The target was ComD, the histidine kinase of the competence regulon from Streptococcus, which senses a secreted peptide signal; the chain used may be a single domain of it. The binder was a 79-residue minibinder made of three helices. Every outcome and every structure described here is a model's computed view of the interface, not a laboratory measurement.

Target sequence: MDQLTNPILASFLSNRIVGTRSAHIDITINISPKFGEVPLSDLDLYQLLQTSDKAVLKHLRPDTKIHSSYLQMDHSQLFVVELPVLTDSVSKDKELNDLVKTLPNVDYRVGFHEGYLIQIIEVFEPGY

Starting binder sequence: MKIKLSEDEIDHIKRVAWIYAEHLIDSKNSNITPKEFEKKLEKILKKIYSYSESNNNNSADLLEDLLKELKELIKEEEE

Modelled complex:
């Protein structure tokens, strides 16, 4: 739970609330009790989360409900975002993909399933 | 008191599990057919439903367990 008090997470949540208020967009975040410290610098983590948010905001519509999950895997963490979309044509966001390519321990996936876009970012422990 | 997962939380878990497994299959060049994948996913989801009914876990704990099991099942098909 160390990441719940992390200023980067607090800023990320605050920015979403402010930016979505007029659009009536709700955000639900579900954080694993086992979620550990992310092996990224504060700057890289901030940039990753901010760019990840930008990648999904282009799909936002009024009354959208976003589900977000922070998960602890054996040697990595997952940052999952899910939201409803009107199209079944989903591709990686260029800016996010370019950022992830500069981070050797980060993987980025996006997909579409049954009316929902699912974006998954995985941050691996160094050496795994 | 014990808290059951909502239908919305269960649907969220299913969708994330599907996308995560799909990318694992693609990244490992697995030969799993779409039908084989769906069967394995349904078996694991039945296990997660059973766990959620018997435990006070939040949806993140259950999603973690599901994704770890999917990795093992996909690894087994490659062997």
């Amino acid at each position: 739970m160390d990441q719940l008090t992390n200023p980067i997470l607090a800023s990320f949540l605050s920015n979403r609330i402010v930016g979505t208020r007029s659009a009536h967009i709700d955000i639900t975040i579900n954080i694993s009790p086992k979620f550990g410290e992310v092996p990224l610098s504060d700057l890289d983590l901030y940039q990753l989360l901010q760019t990840s948010d930008k990648a999904v905001l282009k799909h936002l519509r009024p009354d959208t409900k976003i589900h977000s999950s922070y998960l602890q895997m054996d040697h990595s963490q997952l940052f999952v975002v899910e939201l409803p979309v009107l199209t079944d044509s989903v591709s990686k966001d260029k800016e996010l993909n370019d950022l992830v390519k500069t981070l050797p321990n980060v993987d980025y996936r996006v997909g579409f399933h049954e009316g929902y876009l699912i974006q998954i970012i995985e941050v691996f422990e160094p050496g795994y | 008191m014990k808290i059951k997962l909502s239908e919305d939380e269960i649907d969220h878990i299913k969708r994330v599990a599907w996308i995560y497994a799909e990318h694992l299959i693609d990244s490992k060049n697995s030969n799993i057919t779409p039908k084989e994948f769906e069967k394995k996913l349904e078996k694991i989801l039945k296990k997660i439903y059973s766990y959620s009914e018997s435990n006070n876990n939040n949806s993140a704990d259950l999603l973690e367990d599901l994704l770890k099991e999917l990795k093992e099942l996909i690894k087994e098909e490659e062997e």

In the starting model, helices 1 and 3 of the binder lay across strands and loops of the target, while helix 2 made no listed contact. On helix 1, Ile19 and Tyr20 met a largely nonpolar strand surface that included target Gly111, Ile118 and Ile120. Binder Arg15 paired with target Glu82, and binder His12 sat beside target His67 and Glu82. On helix 3, binder Leu63 and Leu67 covered target Leu71 and Met73, and binder Glu64 hydrogen-bonded to target Ser32 and to the backbone of target Gln72.

### Mutant 1

This mutant carried Arg15 to Asn, Ile19 to Tyr and Leu67 to Tyr. Against the parent sequence, it was predicted to be far weaker, and the parent was kept. Arg15 had formed a salt bridge with target Glu82, Ile19 had rested on Gly111, His113 and Ile118, and Leu67 had covered Met73. The model could not place the mutant reliably, so no new contacts can be read. Loss of the positive charge facing Glu82 may have contributed, but the three substitutions were not separated.

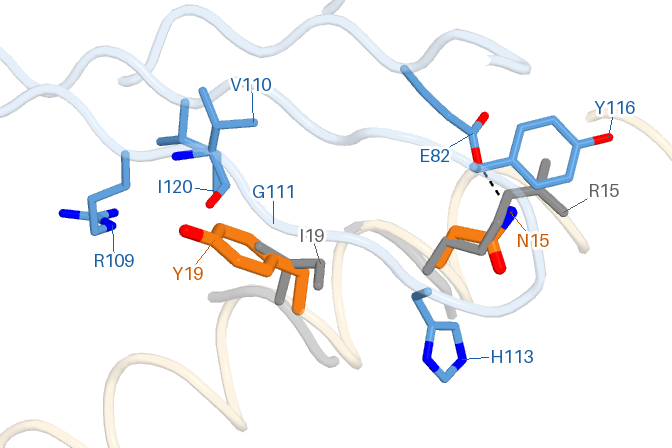
Binder substitutions Arg15 to Asn and Ile19 to Tyr near target Glu82, Gly111 and His113, with the old side chains in gray, the new ones in orange and the target's residues in blue. Each close-up shows one of several predicted models, with close polar atoms joined by dashes; a bond that most other predictions lack is treated as absent in the text.

### Mutant 2

Here the substitutions were Leu24 to Ile and Leu63 to Arg, both in helices facing the target. Should the binder carry them, its affinity for the target was predicted to fall sharply; neither was retained. Leu24 had no steady contact in the parent sequence, whereas Leu63 lay against target Leu71. The mutant's placement was again unreliable. A likely reason is that Arg63 set a charge against a nonpolar leucine.

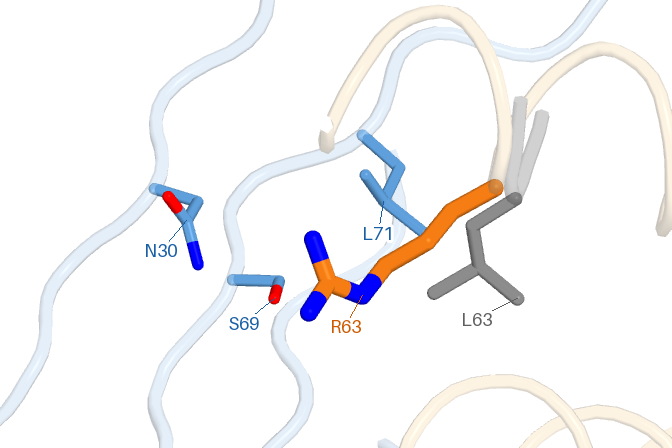
Binder Leu63 to Arg, shown with target Asn30, Ser69 and Leu71.

### Mutant 3

Two helix 1 substitutions were combined: His12 to Arg and Trp18 to Phe. Together they were predicted to be an upgrade to binding, and both passed into the parent sequence. Arg12 still lay against target His67 and Glu82, though the hydrogen bonds of His12 to Ser69 and Glu82 were gone. Phe18 kept its aromatic contact with target His113 without the hydrogen bond made by Trp18. Several contacts elsewhere were also lost, so the contact list does not explain the gain; the firmer positive charge of Arg12 near Glu82 is one possible inference.

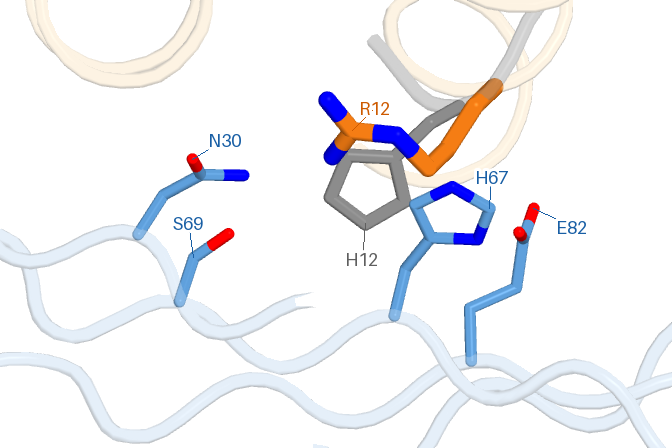
Binder His12 to Arg beside target His67, Ser69 and Glu82.

### Mutant 4

This mutant combined Ser6 to Thr, Ser27 to Glu, Asp61 to Glu and Lys68 to Glu. As for these four, the binder was predicted to end up binding better, and all were carried forward. Residue 6 touched nothing before or after, and residue 61 stayed against target Pro33. Glu27 gained a salt bridge with target Arg109, despite lying near the acidic Asp107. Lys68 had sat near target Lys34; Glu68 instead hydrogen-bonded to the backbone of Asp74, while also lying near that residue's negative charge. New attraction to Arg109 and relief of repulsion from Lys34 probably helped, but their shares are unknown.

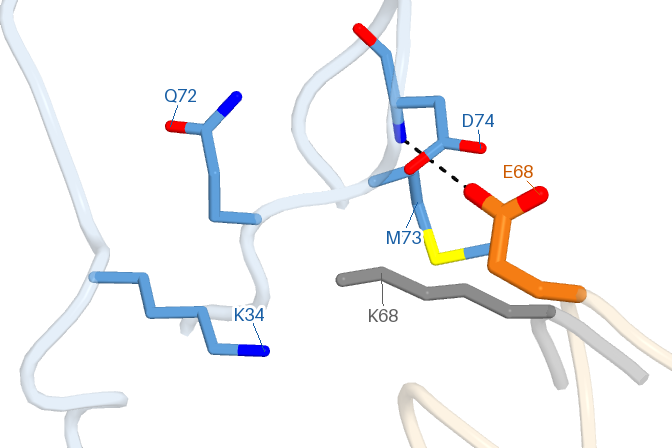
Binder Lys68 to Glu among target Lys34, Gln72, Met73 and Asp74.

### Mutant 5

The next set was Arg12 to Leu, Leu63 to Arg and Leu67 to Met. Compared with the parent sequence, it was predicted to be far weaker, and none was kept. Arg12 had hydrogen-bonded to target His67 and lain against Glu82; Leu63 and Leu67 had covered Leu71 and Met73. The model gave no dependable placement for the mutant. Removing the charge at 12 and introducing one at 63 both plausibly worked against the local surface, although their effects cannot be divided.

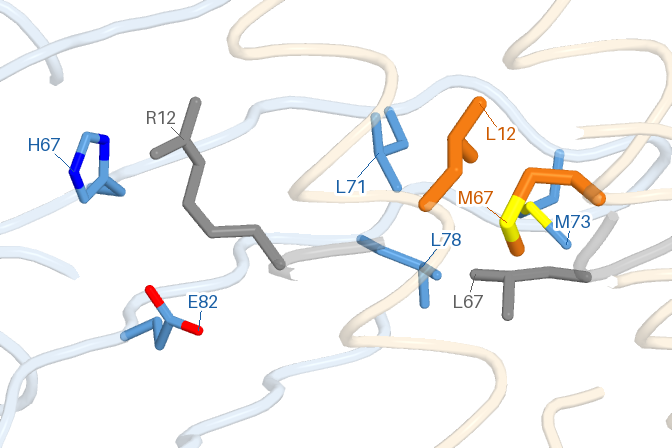
Binder Arg12 to Leu and Leu67 to Met, laid onto the earlier design's pose near target His67, Met73 and Glu82.

### Mutant 6

Arg12 to Thr was joined by Glu64 to Trp and Glu68 to Ile on helix 3. Should the binder carry all three, its affinity for the target was predicted to fall sharply, and the parent sequence stood. The parent's Glu64 had bonded to target Ser32 and the backbone of Gln72, and its Glu68 to the backbone of Asp74. No reliable arrangement of the mutant was available for comparison. The simplest inference is that three charged side chains with polar partners had been replaced by uncharged ones.

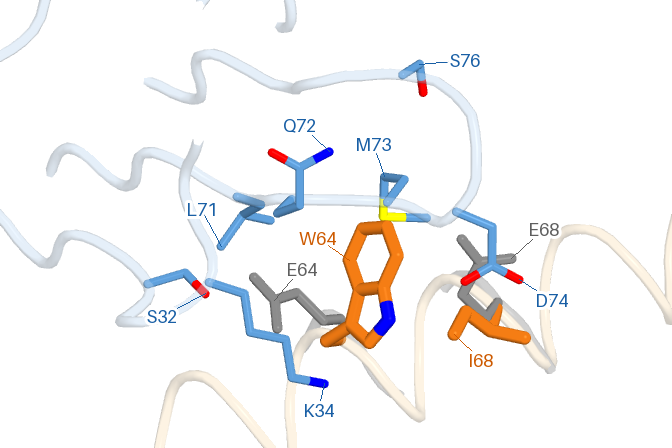
Binder Glu64 to Trp and Glu68 to Ile, laid onto the earlier design's pose near target Ser32, Gln72, Met73 and Asp74.

### Mutant 7

The substitutions were Arg15 to Asn, His23 to Tyr and Ala60 to Tyr. They were predicted to be a severe downgrade to binding, and none was retained. Asn15 kept contact with target His113 and gained Ile118, but lost Tyr116 and the salt bridge with Glu82. Tyr23 exchanged a hydrogen bond to the Val110 backbone for one to Asp107. Tyr60 reached Asn30, Ser69 and Leu71, yet binder Ser59 and Glu61 lost their contacts with Asn30 and Pro33. The missing charge pair at Glu82 is a plausible contributor, as is the bulk of Tyr60.

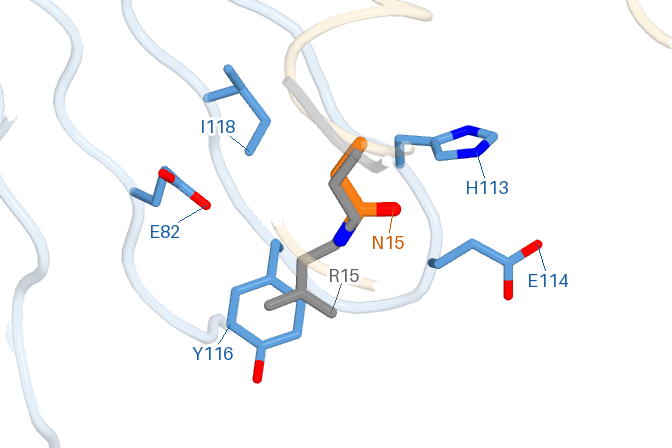
Binder Arg15 to Asn near target Glu82, His113, Tyr116 and Ile118.

### Mutant 8

Three conservative substitutions were made: Arg12 to Lys, Glu61 to Asp and Leu67 to Ile. With them, the binder was predicted to end up binding worse, and the parent sequence was unchanged. Lys12 still lay against target His67 and Glu82 but lost the hydrogen bond to His67. Asp61 made only marginal contact with the Ser32 to Lys34 loop, while Ile67 still covered Met73. The shorter reach of Asp61 may have mattered, but so may the altered contact at residue 12.

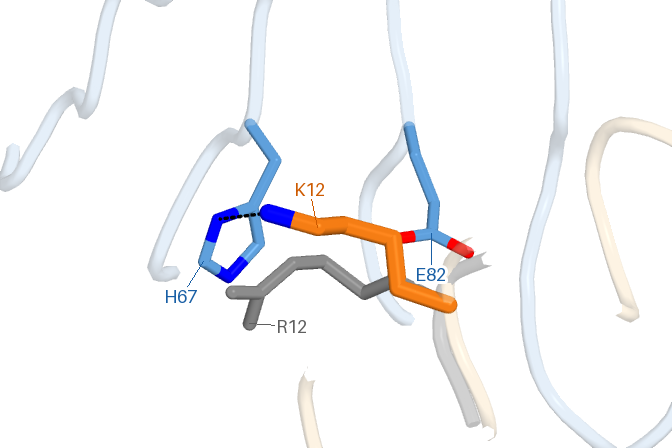
Binder Arg12 to Lys beside target His67 and Glu82.

### Mutant 9

This mutant carried Met1 to Ser, Ile19 to Val and His23 to Asn. Against the parent sequence, it was predicted to be stronger, and all three were adopted. Residue 1 made no steady contact in either version. Val19 kept target Gly111 and Ile118 but gave up His113; Asn23 stayed against Arg109 but lost its hydrogen bond to the Val110 backbone. Binder Tyr20 also lost contact with Glu122. Fewer contacts accompanied a better prediction, so the contact list offers no explanation.

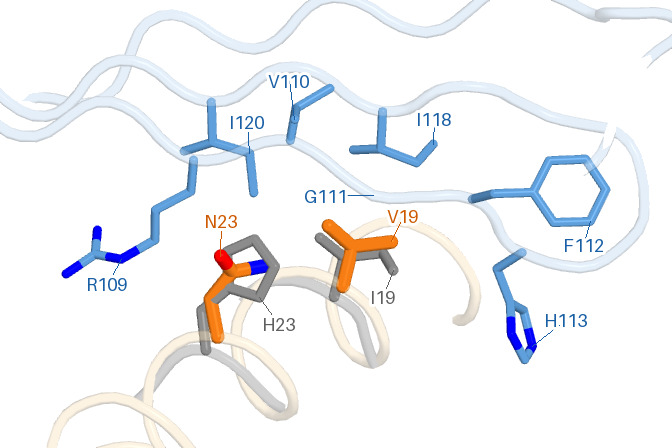
Binder Ile19 to Val and His23 to Asn near target Arg109, Val110, Gly111 and Ile118.

### Mutant 10

Val16 to Thr on helix 1 was paired with Ser59 to Val on helix 3. Should the binder carry both, its affinity for the target was predicted to hold steady; the parent sequence was kept. Thr16 still rested against target Val80, as expected from its similar size. Val59 could not maintain the hydrogen bond of Ser59 to Asn30 and made only slight contact there, while binder Glu64 gained a salt bridge with Lys34. Whether these changes offset one another is unresolved.

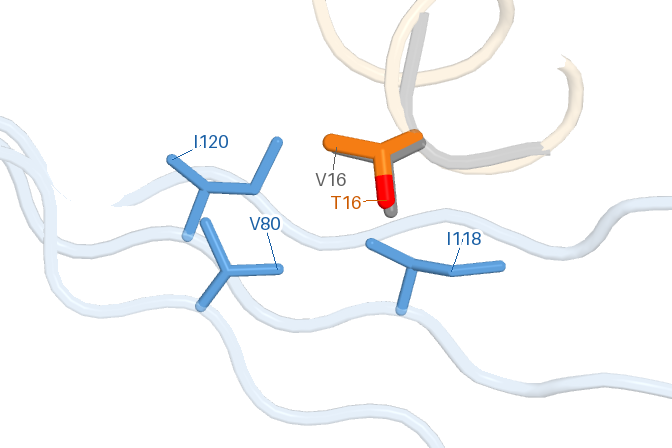
Binder Val16 to Thr near target Val80, Ile118 and Ile120.

### Mutant 11

Four substitutions came together: Glu27 to Asp, Leu63 to Tyr, Leu67 to Phe and Glu68 to Leu. They were predicted to be a severe downgrade to binding, and none was carried forward. Asp27 lost the salt bridge with target Arg109. Tyr63 still met Leu71, and Phe67 added Leu71 and Leu78 to its contact with Met73. Leu68 retained Met73 but lost the hydrogen bond to the Asp74 backbone. The added aromatic contact evidently did not compensate in the model; the shorter acid at 27 is one likely cost.

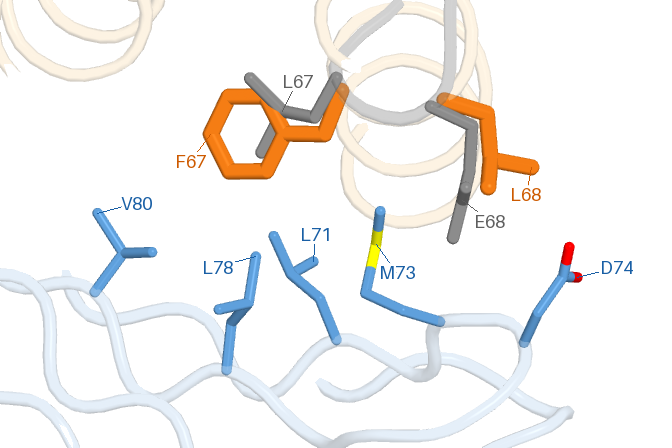
Binder Leu67 to Phe and Glu68 to Leu near target Leu71, Met73, Asp74 and Leu78.

### Mutant 12

Val19 to Ala and Leu24 to Met were introduced on helix 1. With this pair, the binder was predicted to end up binding worse, so the parent sequence remained. Ala19 kept target Ile118 but lost Gly111, consistent with its smaller side chain. Met24, like Leu24, made only marginal contact with Arg109. Binder Glu27 also lost its salt bridge with Arg109, so the smaller residue at 19 cannot be assigned the whole effect.

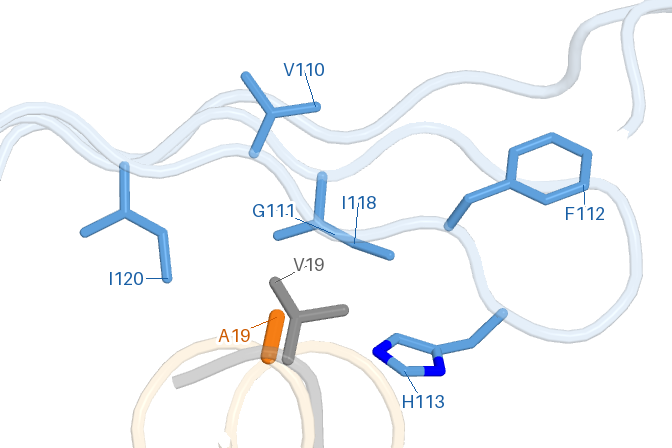
Binder Val19 to Ala near target Gly111, His113 and Ile118.

### Mutant 13

Arg15 to Lys was combined with Leu67 to Tyr. Relative to the parent sequence, the pair was predicted to be weaker, and neither was retained. Lys15 kept its positive charge and its contacts with target His113 and Tyr116, but its salt bridge moved from Glu82 to Glu114. Tyr67 widened its contact from Met73 to Leu71 and Leu78. The lost pairing with Glu82 may have outweighed that extra coverage, though the two substitutions were not tested apart.

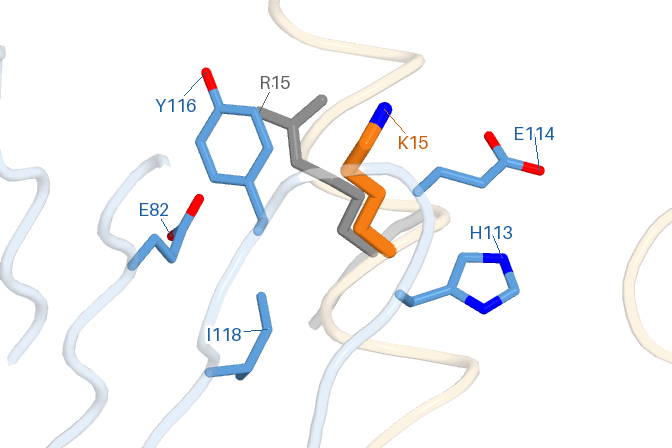
Binder Arg15 to Lys near target Glu82, His113, Glu114 and Tyr116.

### Mutant 14

The set was Arg12 to Val, Asn23 to Phe and Lys71 to Met. Should the binder carry it, its affinity for the target was predicted to fall, and the parent sequence was kept. Val12 still lay against target His67 and Glu82 but lost the hydrogen bond to His67. Phe23 spread from Arg109 over Val110, Gly111 and Ile120, and Met71 settled on Met73. Binder Tyr20 lost its hydrogen bond to Glu122. More nonpolar contact did not bring a better prediction, perhaps because charge was lost beside Glu82.

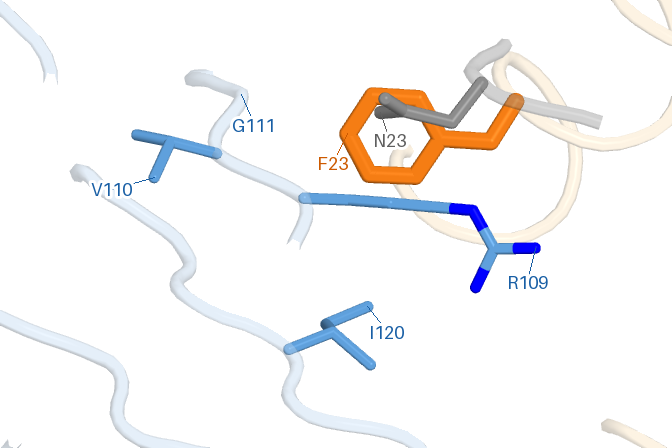
Binder Asn23 to Phe near target Arg109, Val110, Gly111 and Ile120.

### Mutant 15

Val16 to Thr returned, now with Ile48 to Leu and Glu79 to Gln. The set was predicted to be an upgrade to binding, and all three entered the parent sequence. Thr16 again lay against target Val80, while residues 48 and 79 had no steady target contact before or after. No listed contact changed, so the interface does not explain the gain, and its source among the three is unknown.

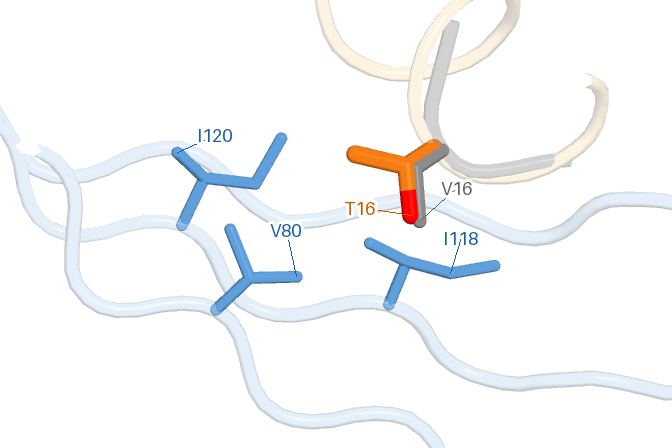
Binder Val16 to Thr against target Val80, with Ile118 and Ile120 nearby.

### Mutant 16

This mutant carried Glu22 to Trp, Glu61 to Phe, Glu64 to Thr and Glu68 to Asn. With all four, the binder was predicted to end up binding far worse, and none was kept. Trp22 found no steady contact. Phe61 lost target Lys34 and only grazed Pro33. Thr64 touched Met73 but lost Ser32, Leu71 and Gln72, and Asn68 lost its hydrogen bond to the Asp74 backbone. Shorter side chains at 64 and 68 probably cost polar contacts, though the share of each is uncertain.

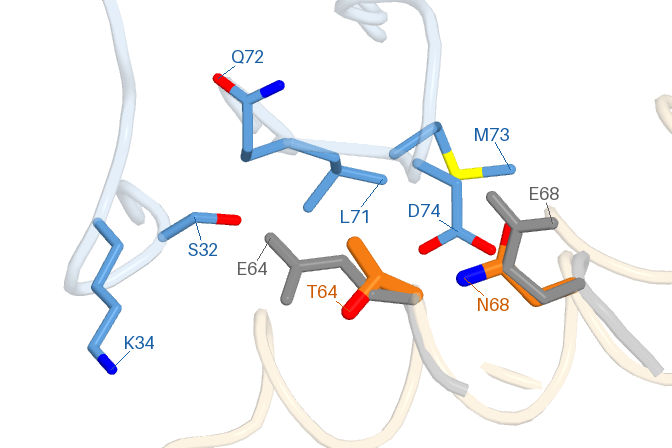
Binder Glu64 to Thr and Glu68 to Asn near target Ser32, Leu71, Gln72, Met73 and Asp74.

### Final design and lessons

The overall best was the parent sequence after mutant 15, predicted to bind far better than the starting design.

Final binder sequence: SKIKLTEDEIDRIKRTAFVYAENLIDEKNSNITPKEFEKKLEKILKKLYSYSESNNNNSAELLEDLLEELKELIKEEEQ

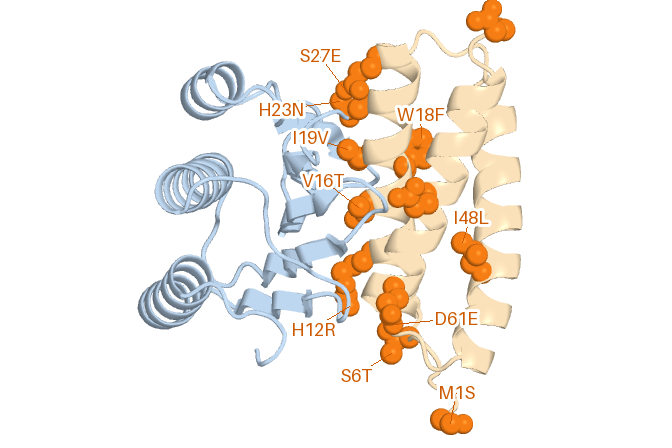
The whole final complex, with the target in pale blue, the binder in pale orange and side chains that differ from the start as orange spheres.

The predictions favored a binder with two complementary faces. On helix 1, arginine was favored at 12 and 15, near target His67 and Glu82. Every replacement tried at either position, lysine included, came in a weaker set, but always alongside other substitutions. Position 19 appeared to suit a medium-sized nonpolar residue: valine arrived in a favorable set, while tyrosine and alanine came in weaker ones. Threonine was tolerated at 16, Phe18 and Tyr20 supplied aromatic contact, and Asn23 fared better in its set than the larger aromatics did in theirs. Glu27 offered a charge partner for target Arg109.

On helix 3, leucine was favored at 63 and 67, against target Leu71 and Met73; arginine at 63 recurred in two sharply weaker sets. Glutamates at 64 and 68 supplied hydrogen bonds to the target's backbone, and Glu61 contacted Pro33 and Lys34. The predictions advised against removing these polar contacts or placing charge on the leucine patch. They also cautioned against adding bulk merely to gain contacts, since wider coverage at 23, 60 and 67 never accompanied a better prediction. Because most substitutions were tested in groups, these remain preferences of the model rather than isolated effects.